Side-chain changes in a minibinder against a HEPN domain protein

The target was the pEK499-p136 HEPN domain-containing protein from the Telluria group.

Target sequence: MDTPPLVANAMQIAEEHTYRCLGKFFVVFSSIEFKLTLSLTNALFDLKVNPSRPIEQIPFQEKLDGFVHAQIMDSHEDEVHYQQCFAWYRKADILREARNRFAHGRWAFLHHEPHIVHVAGYPDGKQSELRLSLEDLSDLIEVAIAVNVGLERLLNKHE

Starting binder sequence: MKEKVLEVADKAKGDPSLKQVFYIVYAVAIAARDSGEKKLTFDEKAELAREVYKIVKERRKKEKQ

Modelled complex:
């Protein structure tokens, strides 16, 4: 028995939208991680400090934490800069959680809204379903782009 | 750990900023963890960076006299 044509189109639209969003998300996230890696690597190189391992081999969370704390150290009690760094960090951490979830698990597409499901975990007990609209994924992409742009601003700031 | 951070900071050209001292602490802390030493929290790293920065800045003032 075939799915009715209008419902099949909605599922196909949701599937194609998800693929486009995931591709863009991971590319933008990779750009963010590359910039963090380069910034930390260059900062240490300029100080003639050799880390015990290449910075690119350090988990994203540790790159993120190291970068943002260094930015806050340079605030010199500037409350506005501190709040901007913290706001940026919160958004970057949302992306980290999304990347960790979406790198694993499986995707499913439903006849009814919300059309998108991501399932993480194993069937033996700790399986988690996340139901998403097309807009939810588009919003995630907007957050990713904003974090990447915000990182550019932080990297170009001179003190 | 403090002494290693001071050693690196003292060899830095010019007057290192607090941000630069934090980067030194960050790198030294990674090495210490990799060799099995106690892991510092970021608050502990920040406090160490402030301590080292104060010492280095005081030493550089005396050198200018």
């Amino acid at each position: 028995m075939d799915t009715p044509p209008l419902v099949a189109n909605a599922m196909q639209i949701a599937e194609e939208h998800t693929y486009r969003c995931l591709g863009k998300f991971f590319v933008v996230f990779s750009s963010i991680e590359f910039k963090l890696t380069l910034s930390l690597t260059n900062a240490l190189f300029d100080l003639k400090v050799n880390p015990s391992r290449p910075i690119e081999q350090i988990p994203f969370q540790e790159k993120l934490d190291g970068f943002v704390h260094a930015q806050i150290m340079d605030s010199h009690e500037d409350e506005v800069h501190y709040q901007q760094c913290f706001a940026w960090y919160r958004k970057a951490d949302i992306l980290r959680e999304a990347r960790n979830r979406f790198a694993h698990g499986r995707w499913a597409f439903l006849h009814h809204e919300p059309h998108i499901v991501h399932v993480a975990g194993y069937p033996d007990g700790k399986q988690s379903e996340l139901r998403l609209s097309l807009e939810d994924l588009s919003d995630l992409i907007e957050v990713a782009i904003a974090v990447n742009v915000g990182l550019e601003r932080l990297l170009n700031k001179h003190e | 750990m403090k002494e290693k951070v001071l050693e690196v900071a003292d060899k830095a050209k010019g007057d290192p900023s607090l941000k630069q001292v934090f980067y030194i602490v960050y790198a030294v802390a990674i090495a210490a963890r990799d060799s099995g030493e106690k892991k510092l929290t970021f608050d502990e790293k920040a406090e160490l960076a402030r301590e080292v920065y104060k010492i280095v800045k005081e030493r550089r003032k005396k050198e200018k006299q």

All structures and outcomes here were computed by a model, and none was measured in an assay.

The first mutant combined Lys13Glu, Tyr23Asn and Phe42Ala in the binder and scored far below the starting design. The model could no longer place it confidently. Tyr23, on helix 2, had rested against the target's Leu40, Ala43 and Ala70, and Phe42, on helix 3, against its Asp65, Gly66 and His69. Loop residue Lys13 had no steady partner. Polar asparagine probably suited the nonpolar patch poorly, though the three changes could not be separated.

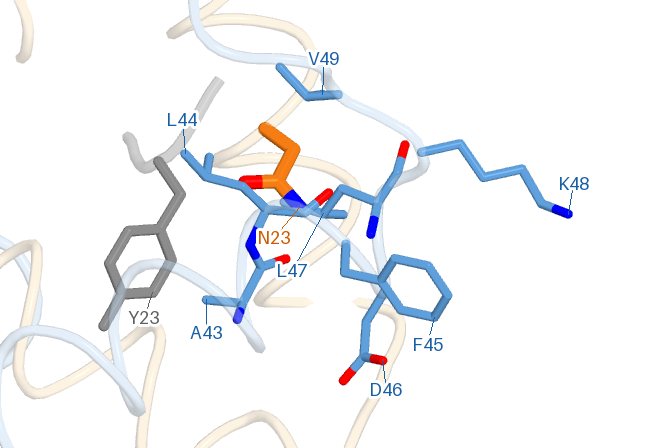
Tyr23Asn near the target's Ala43, Leu44 and Leu47, with the mutant laid onto the earlier pose (old side chain gray, new one orange, target residues blue). These views use one predicted model apiece and draw its polar contacts as dashes; the discussion ignores those that don't recur across predictions.

With Gln20Lys, Asp34Gln and Ala46Leu, the modelled interface deteriorated sharply. Gln34 kept a hydrogen bond to the target's Ser52 but, being neutral, lost aspartate's salt bridge to Arg53. Lys20 still lay against the target's Leu47, Leu46 reached its His69 as well as Met73, and the binder's Lys45 paired with the target's Asp65. The lost salt bridge was one plausible cost.

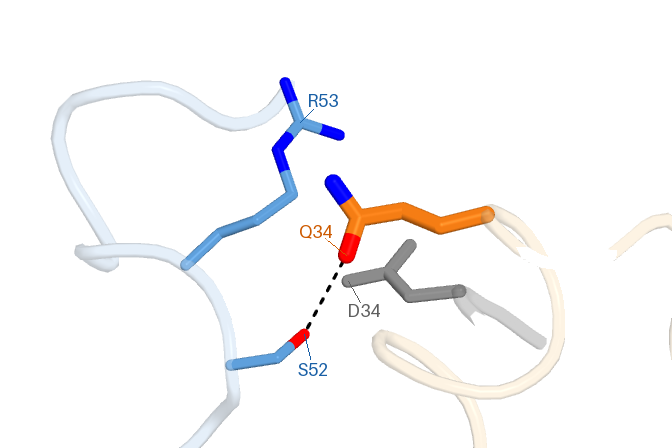
Asp34Gln beside the target's Ser52 and Arg53.

Ile30Thr alone was predicted to be harmful. Isoleucine, on helix 2, had packed against the target's Ile58, whereas the smaller, more polar threonine only grazed that residue and Ser52. The site appeared to need a hydrophobic side chain long enough to reach.

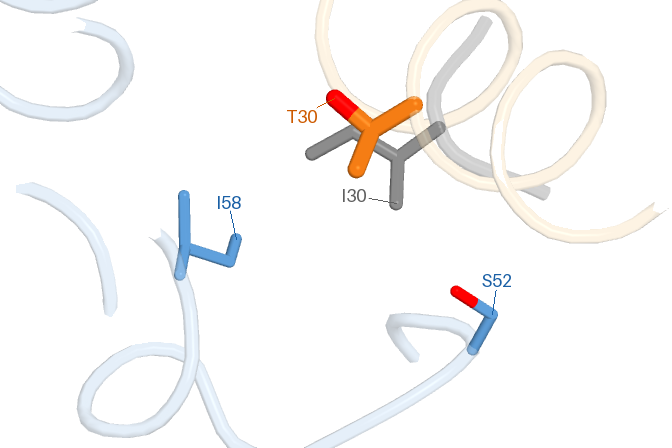
Ile30Thr with the target's Ser52 and Ile58.

Phe22Leu, Ala31Met and Arg50Asn together made the binder much less likely to bind, by the model, and left its position uncertain. Phe22 had spread across the target's His69, Ala70 and Met73, while Ala31 and Arg50 had only brushed the target. Losing the broad ring may have mattered, as may crowding by methionine near the target's Ser52.

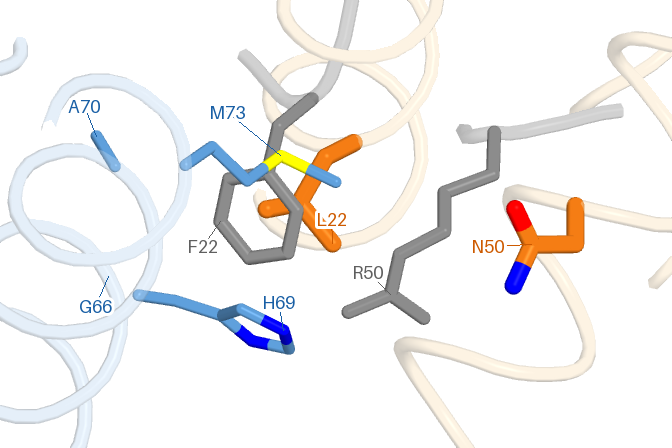
Phe22Leu and Arg50Asn with the target's His69, Ala70 and Met73.

For Tyr26Phe the predicted effect was positive, and this mutant became the working design. The tyrosine, on helix 2, had hydrogen-bonded to the backbone of the target's Glu62 and lain against Gly66. Phenylalanine gave up that bond, stayed on Gly66 and gained the target's Leu40 and Ile58. Without its hydroxyl, the ring apparently settled better among nonpolar neighbours.

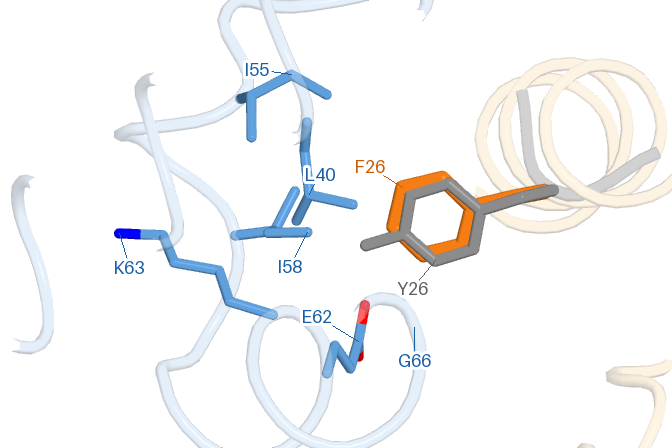
Tyr26Phe among the target's Leu40, Ile58, Glu62 and Gly66.

A mutant carrying Gln20Phe, Phe26Trp and Phe42Ile scored below this working design. Trp26 kept the phenylalanine's partners on the target and added Ile55 and a hydrogen bond to the Glu62 backbone. Phe20 stayed on the target's Leu47, while Ile42 retained only His69. The extra contacts at position 26 did not carry the combination, and tryptophan's own effect remained unknown.

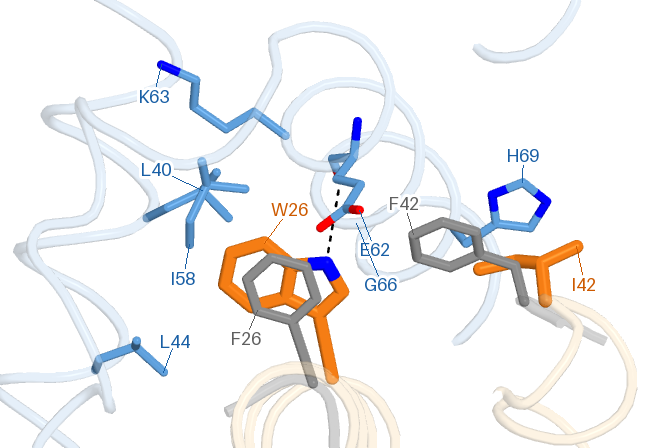
Phe26Trp and Phe42Ile with the target's Leu40, Ile58, Glu62, Gly66 and His69.

The predicted effect of Lys19Asn, Asp34Trp and Phe42Asn was strongly negative. Asn19 still met the target's Ala70 and Asp74, but without a positive charge. Trp34 leaned on the target's Arg53, having lost both the salt bridge to it and the hydrogen bond to Ser52, and Asn42 kept only His69. Removing two charges that complemented the target probably contributed.

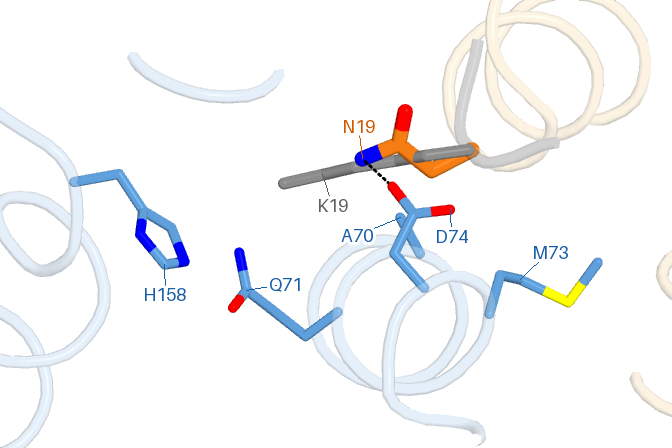
Lys19Asn near the target's Ala70, Met73 and Asp74.

Gln20Asp was predicted to be harmless, with no clear gain, and was not kept. Aspartate touched the target's Leu47 as glutamine had, although the binder's Phe42 slipped off the target's Asp65. This helix 2 position evidently tolerated a short acidic side chain.

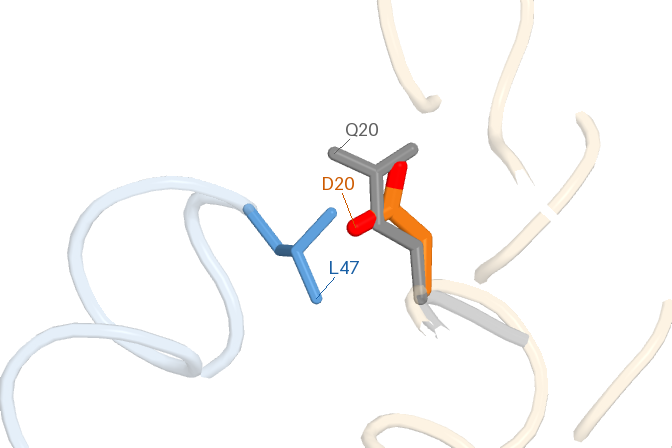
Gln20Asp beside the target's Leu47.

Leu18Phe, Ile30Thr and Arg33Leu scored far below the working design, and the model found no reliable placement. Leu18 had rested on the target's Met73, and Ile30 on its Arg53 and Ile58. Arg33 had formed a salt bridge with the target's Glu62 while lying near the like-charged Arg53. Leucine removed that repulsion but also the bridge, and it came with a threonine already unfavorable alone.

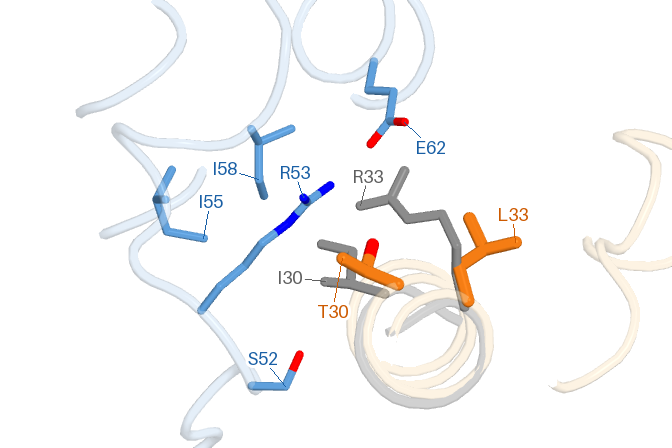
Ile30Thr and Arg33Leu with the target's Arg53, Ile58 and Glu62.

Tyr23Ile left the modelled interface about as good as before and was set aside. Isoleucine kept the target's Ala43, Leu47 and Ala70 and exchanged Leu40 for Leu44. An aliphatic side chain could apparently cover this patch as well as an aromatic one.

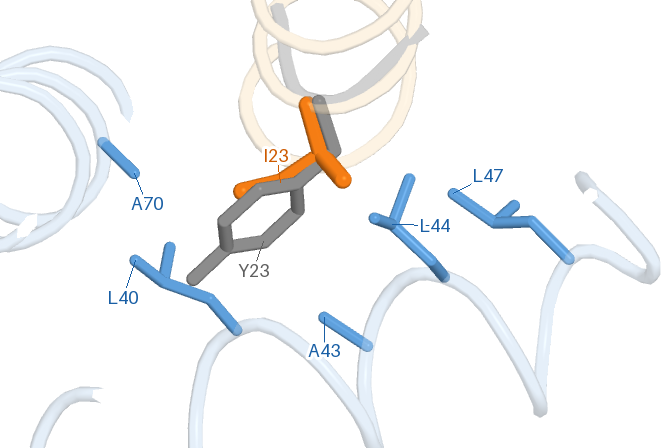
Tyr23Ile among the target's Leu40, Ala43, Leu44, Leu47 and Ala70.

Gln20Ile was predicted to be very harmful. Isoleucine still packed against the target's Leu47, and the binder's Phe26 even gained the target's Leu44. The contacts did not explain the loss.

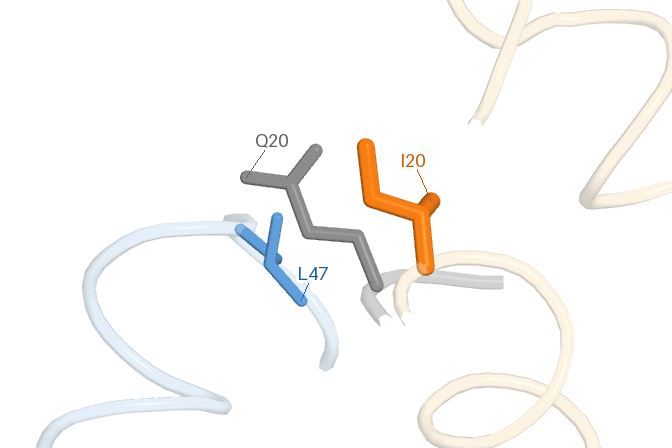
Gln20Ile beside the target's Leu47.

Gln20Phe on its own also scored far below the working design. The ring met the target's Leu47, while the target's Leu44 lost the binder's Ala27 and gained Tyr23 and Phe26. These shifts offered no clear cause, but the two hydrophobic replacements suggested that position 20 preferred a polar residue despite its leucine neighbour.

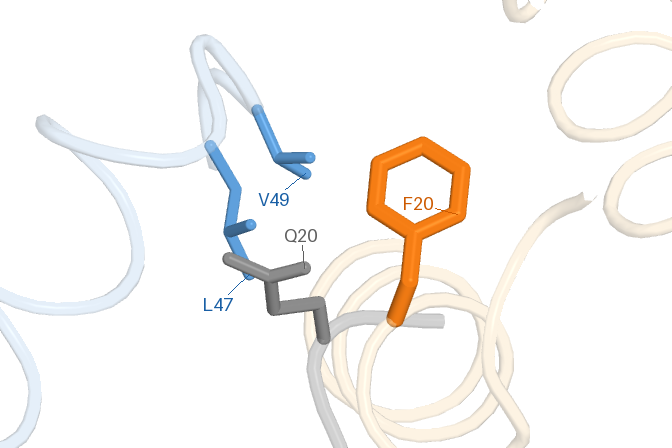
Gln20Phe near the target's Leu47 and Val49.

With Ala12Gln the modelled interface improved, and the change joined Phe26 in the working design. The alanine, in a binder loop, had made no steady contact. Glutamine reached the target's Leu47, packing against it and hydrogen-bonding to its backbone. Its length and amide group probably supplied an additional anchor.

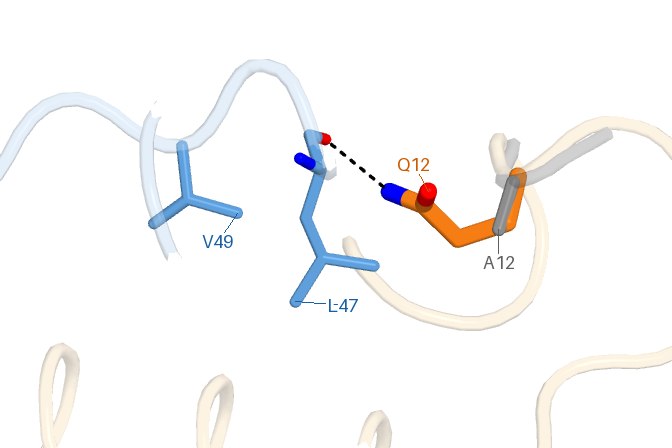
Ala12Gln near the target's Leu47 and Val49.

Tyr23Ser, Phe26Tyr and Ala49Leu gave a mutant far less likely to bind, by the model, with no dependable docking position. Serine put a small polar group where tyrosine had covered the target's Leu40, Ala43, Leu47 and Ala70, and Tyr26 undid an earlier gain. Leu49 added bulk where alanine had only skimmed the target's Met73. Any of these could have contributed.

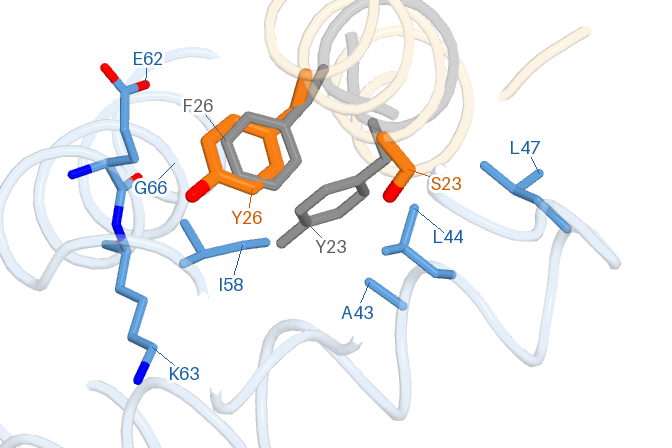
Phe26Tyr and Tyr23Ser with the target's Ala43, Leu47, Ile58, Glu62 and Gly66.

Taken alone, Lys19Asn had a negative predicted effect. In the working design this helix 2 lysine lay along the target's Ala70 and formed a salt bridge with Asp74. Shorter, neutral asparagine made only glancing contact there, suggesting that both reach and charge mattered.

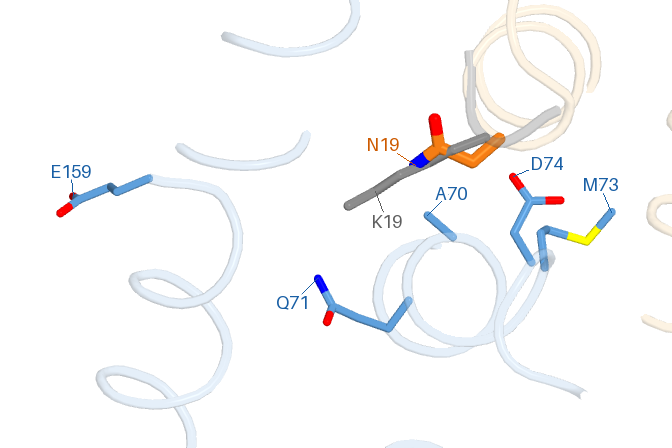
Lys19Asn with the target's Ala70, Met73 and Asp74.

The modelled interface deteriorated severely with Lys19Phe, and the binder's placement became uncertain. Phenylalanine could not pair with the target's Asp74, and its rigid ring may also have fitted badly where the flexible lysine had lain.

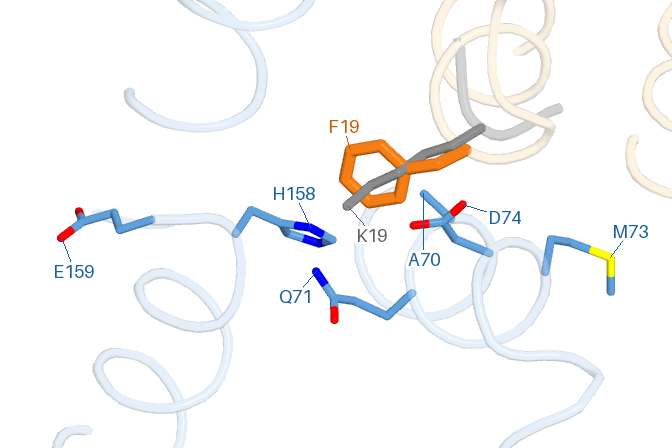
Lys19Phe near the target's Ala70, Met73 and Asp74.

Gln20Asp, Tyr23Leu and Phe42Ala were together predicted to be helpful, and all three entered the working design. Asp20 stayed on the target's Leu47, Leu23 kept its Ala43 and Leu47, and Ala42 touched only its Asp65. The binder's Gln12 lost its packing on the target's Leu47 but kept the hydrogen bond, and the backbone of binder Ala31 gained a hydrogen bond to the target's Ser52. Smaller side chains may have let the binder seat differently, although no single change could be credited. The ring at position 42 was dispensable, at least in this setting.

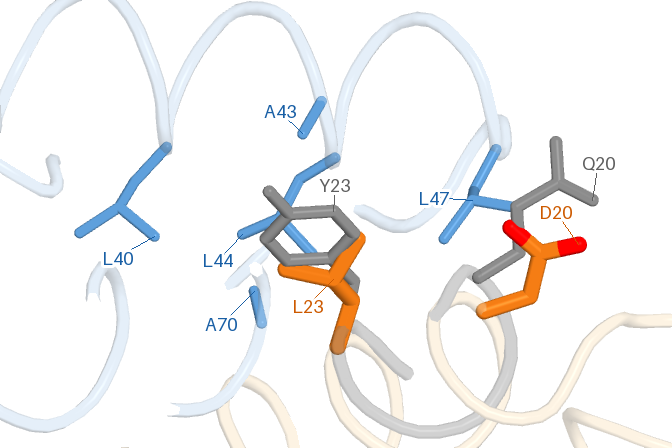
Tyr23Leu and Gln20Asp with the target's Leu40, Ala43, Leu44, Leu47 and Ala70.

Ala42Ser scored level with the working design and was not adopted. Serine replaced alanine's packing against the target's Asp65 with a hydrogen bond, which perhaps only repaid the cost of taking both polar groups away from water.

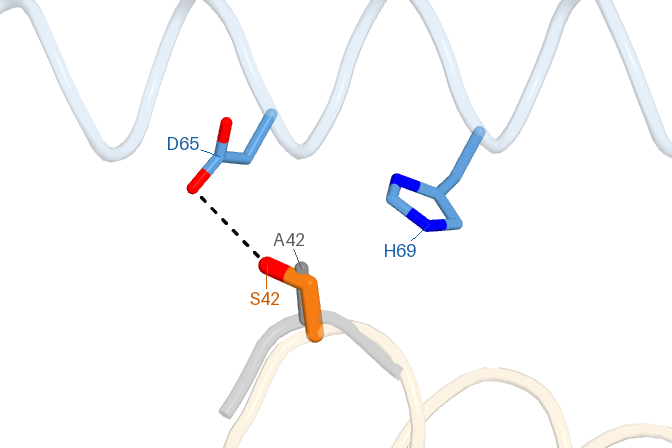
Ala42Ser near the target's Asp65 and His69.

Lys19Asn, Phe22Asn and Arg50Trp had a large negative predicted effect, and the model could not settle on a complex. The changes removed the salt bridge to the target's Asp74 and the ring covering its Gly66, His69, Ala70 and Met73, and put a bulky group where Arg50 had hardly met the target. Asn19 had already been unfavorable alone, and the shares of the other two were unresolved.

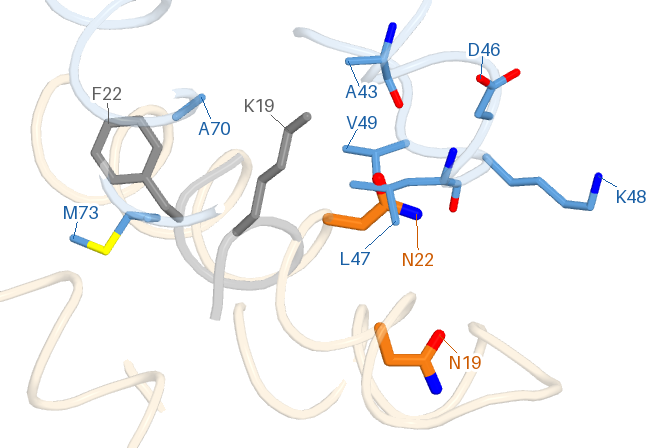
Phe22Asn and Lys19Asn with the target's Leu47, Ala70 and Met73, the mutant laid onto the earlier pose.

The best design overall carried Ala12Gln, Gln20Asp, Tyr23Leu, Tyr26Phe and Phe42Ala. It scored far above the starting design, and its interface was predicted with confidence.

Final binder sequence: MKEKVLEVADKQKGDPSLKDVFLIVFAVAIAARDSGEKKLTADEKAELAREVYKIVKERRKKEKQ

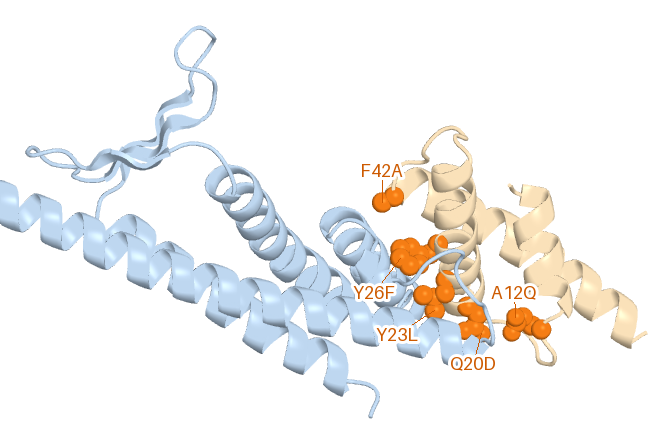
The final complex, with the target pale blue, the binder pale orange and the side chains that differ from the start as orange spheres.

Against this target, the predictions favored a hydrophobic face on binder helix 2. Single changes supported phenylalanine at 26, against the target's Leu40, Leu44, Ile58 and Gly66, and isoleucine at 30, against its Ile58. Position 23 accepted tyrosine, isoleucine or leucine over the target's Ala43 and Leu47. Phe22, over the target's His69, Ala70 and Met73, also looked important, though it was only changed in combination.

Around that face, the model favored Lys19 paired with the target's Asp74 and Gln12 reaching the backbone of its Leu47. Binder Arg33 with the target's Glu62, and Asp34 with its Ser52 and Arg53, appeared worth keeping, on the weaker evidence of combined changes. Position 20 suited glutamine or aspartate, and position 42 could be as small as alanine or serine. The predictions argued against hydrophobic bulk at 20, loss of the lysine at 19 and, less directly at 22 and 23 than at 30, small polar residues in the hydrophobic face.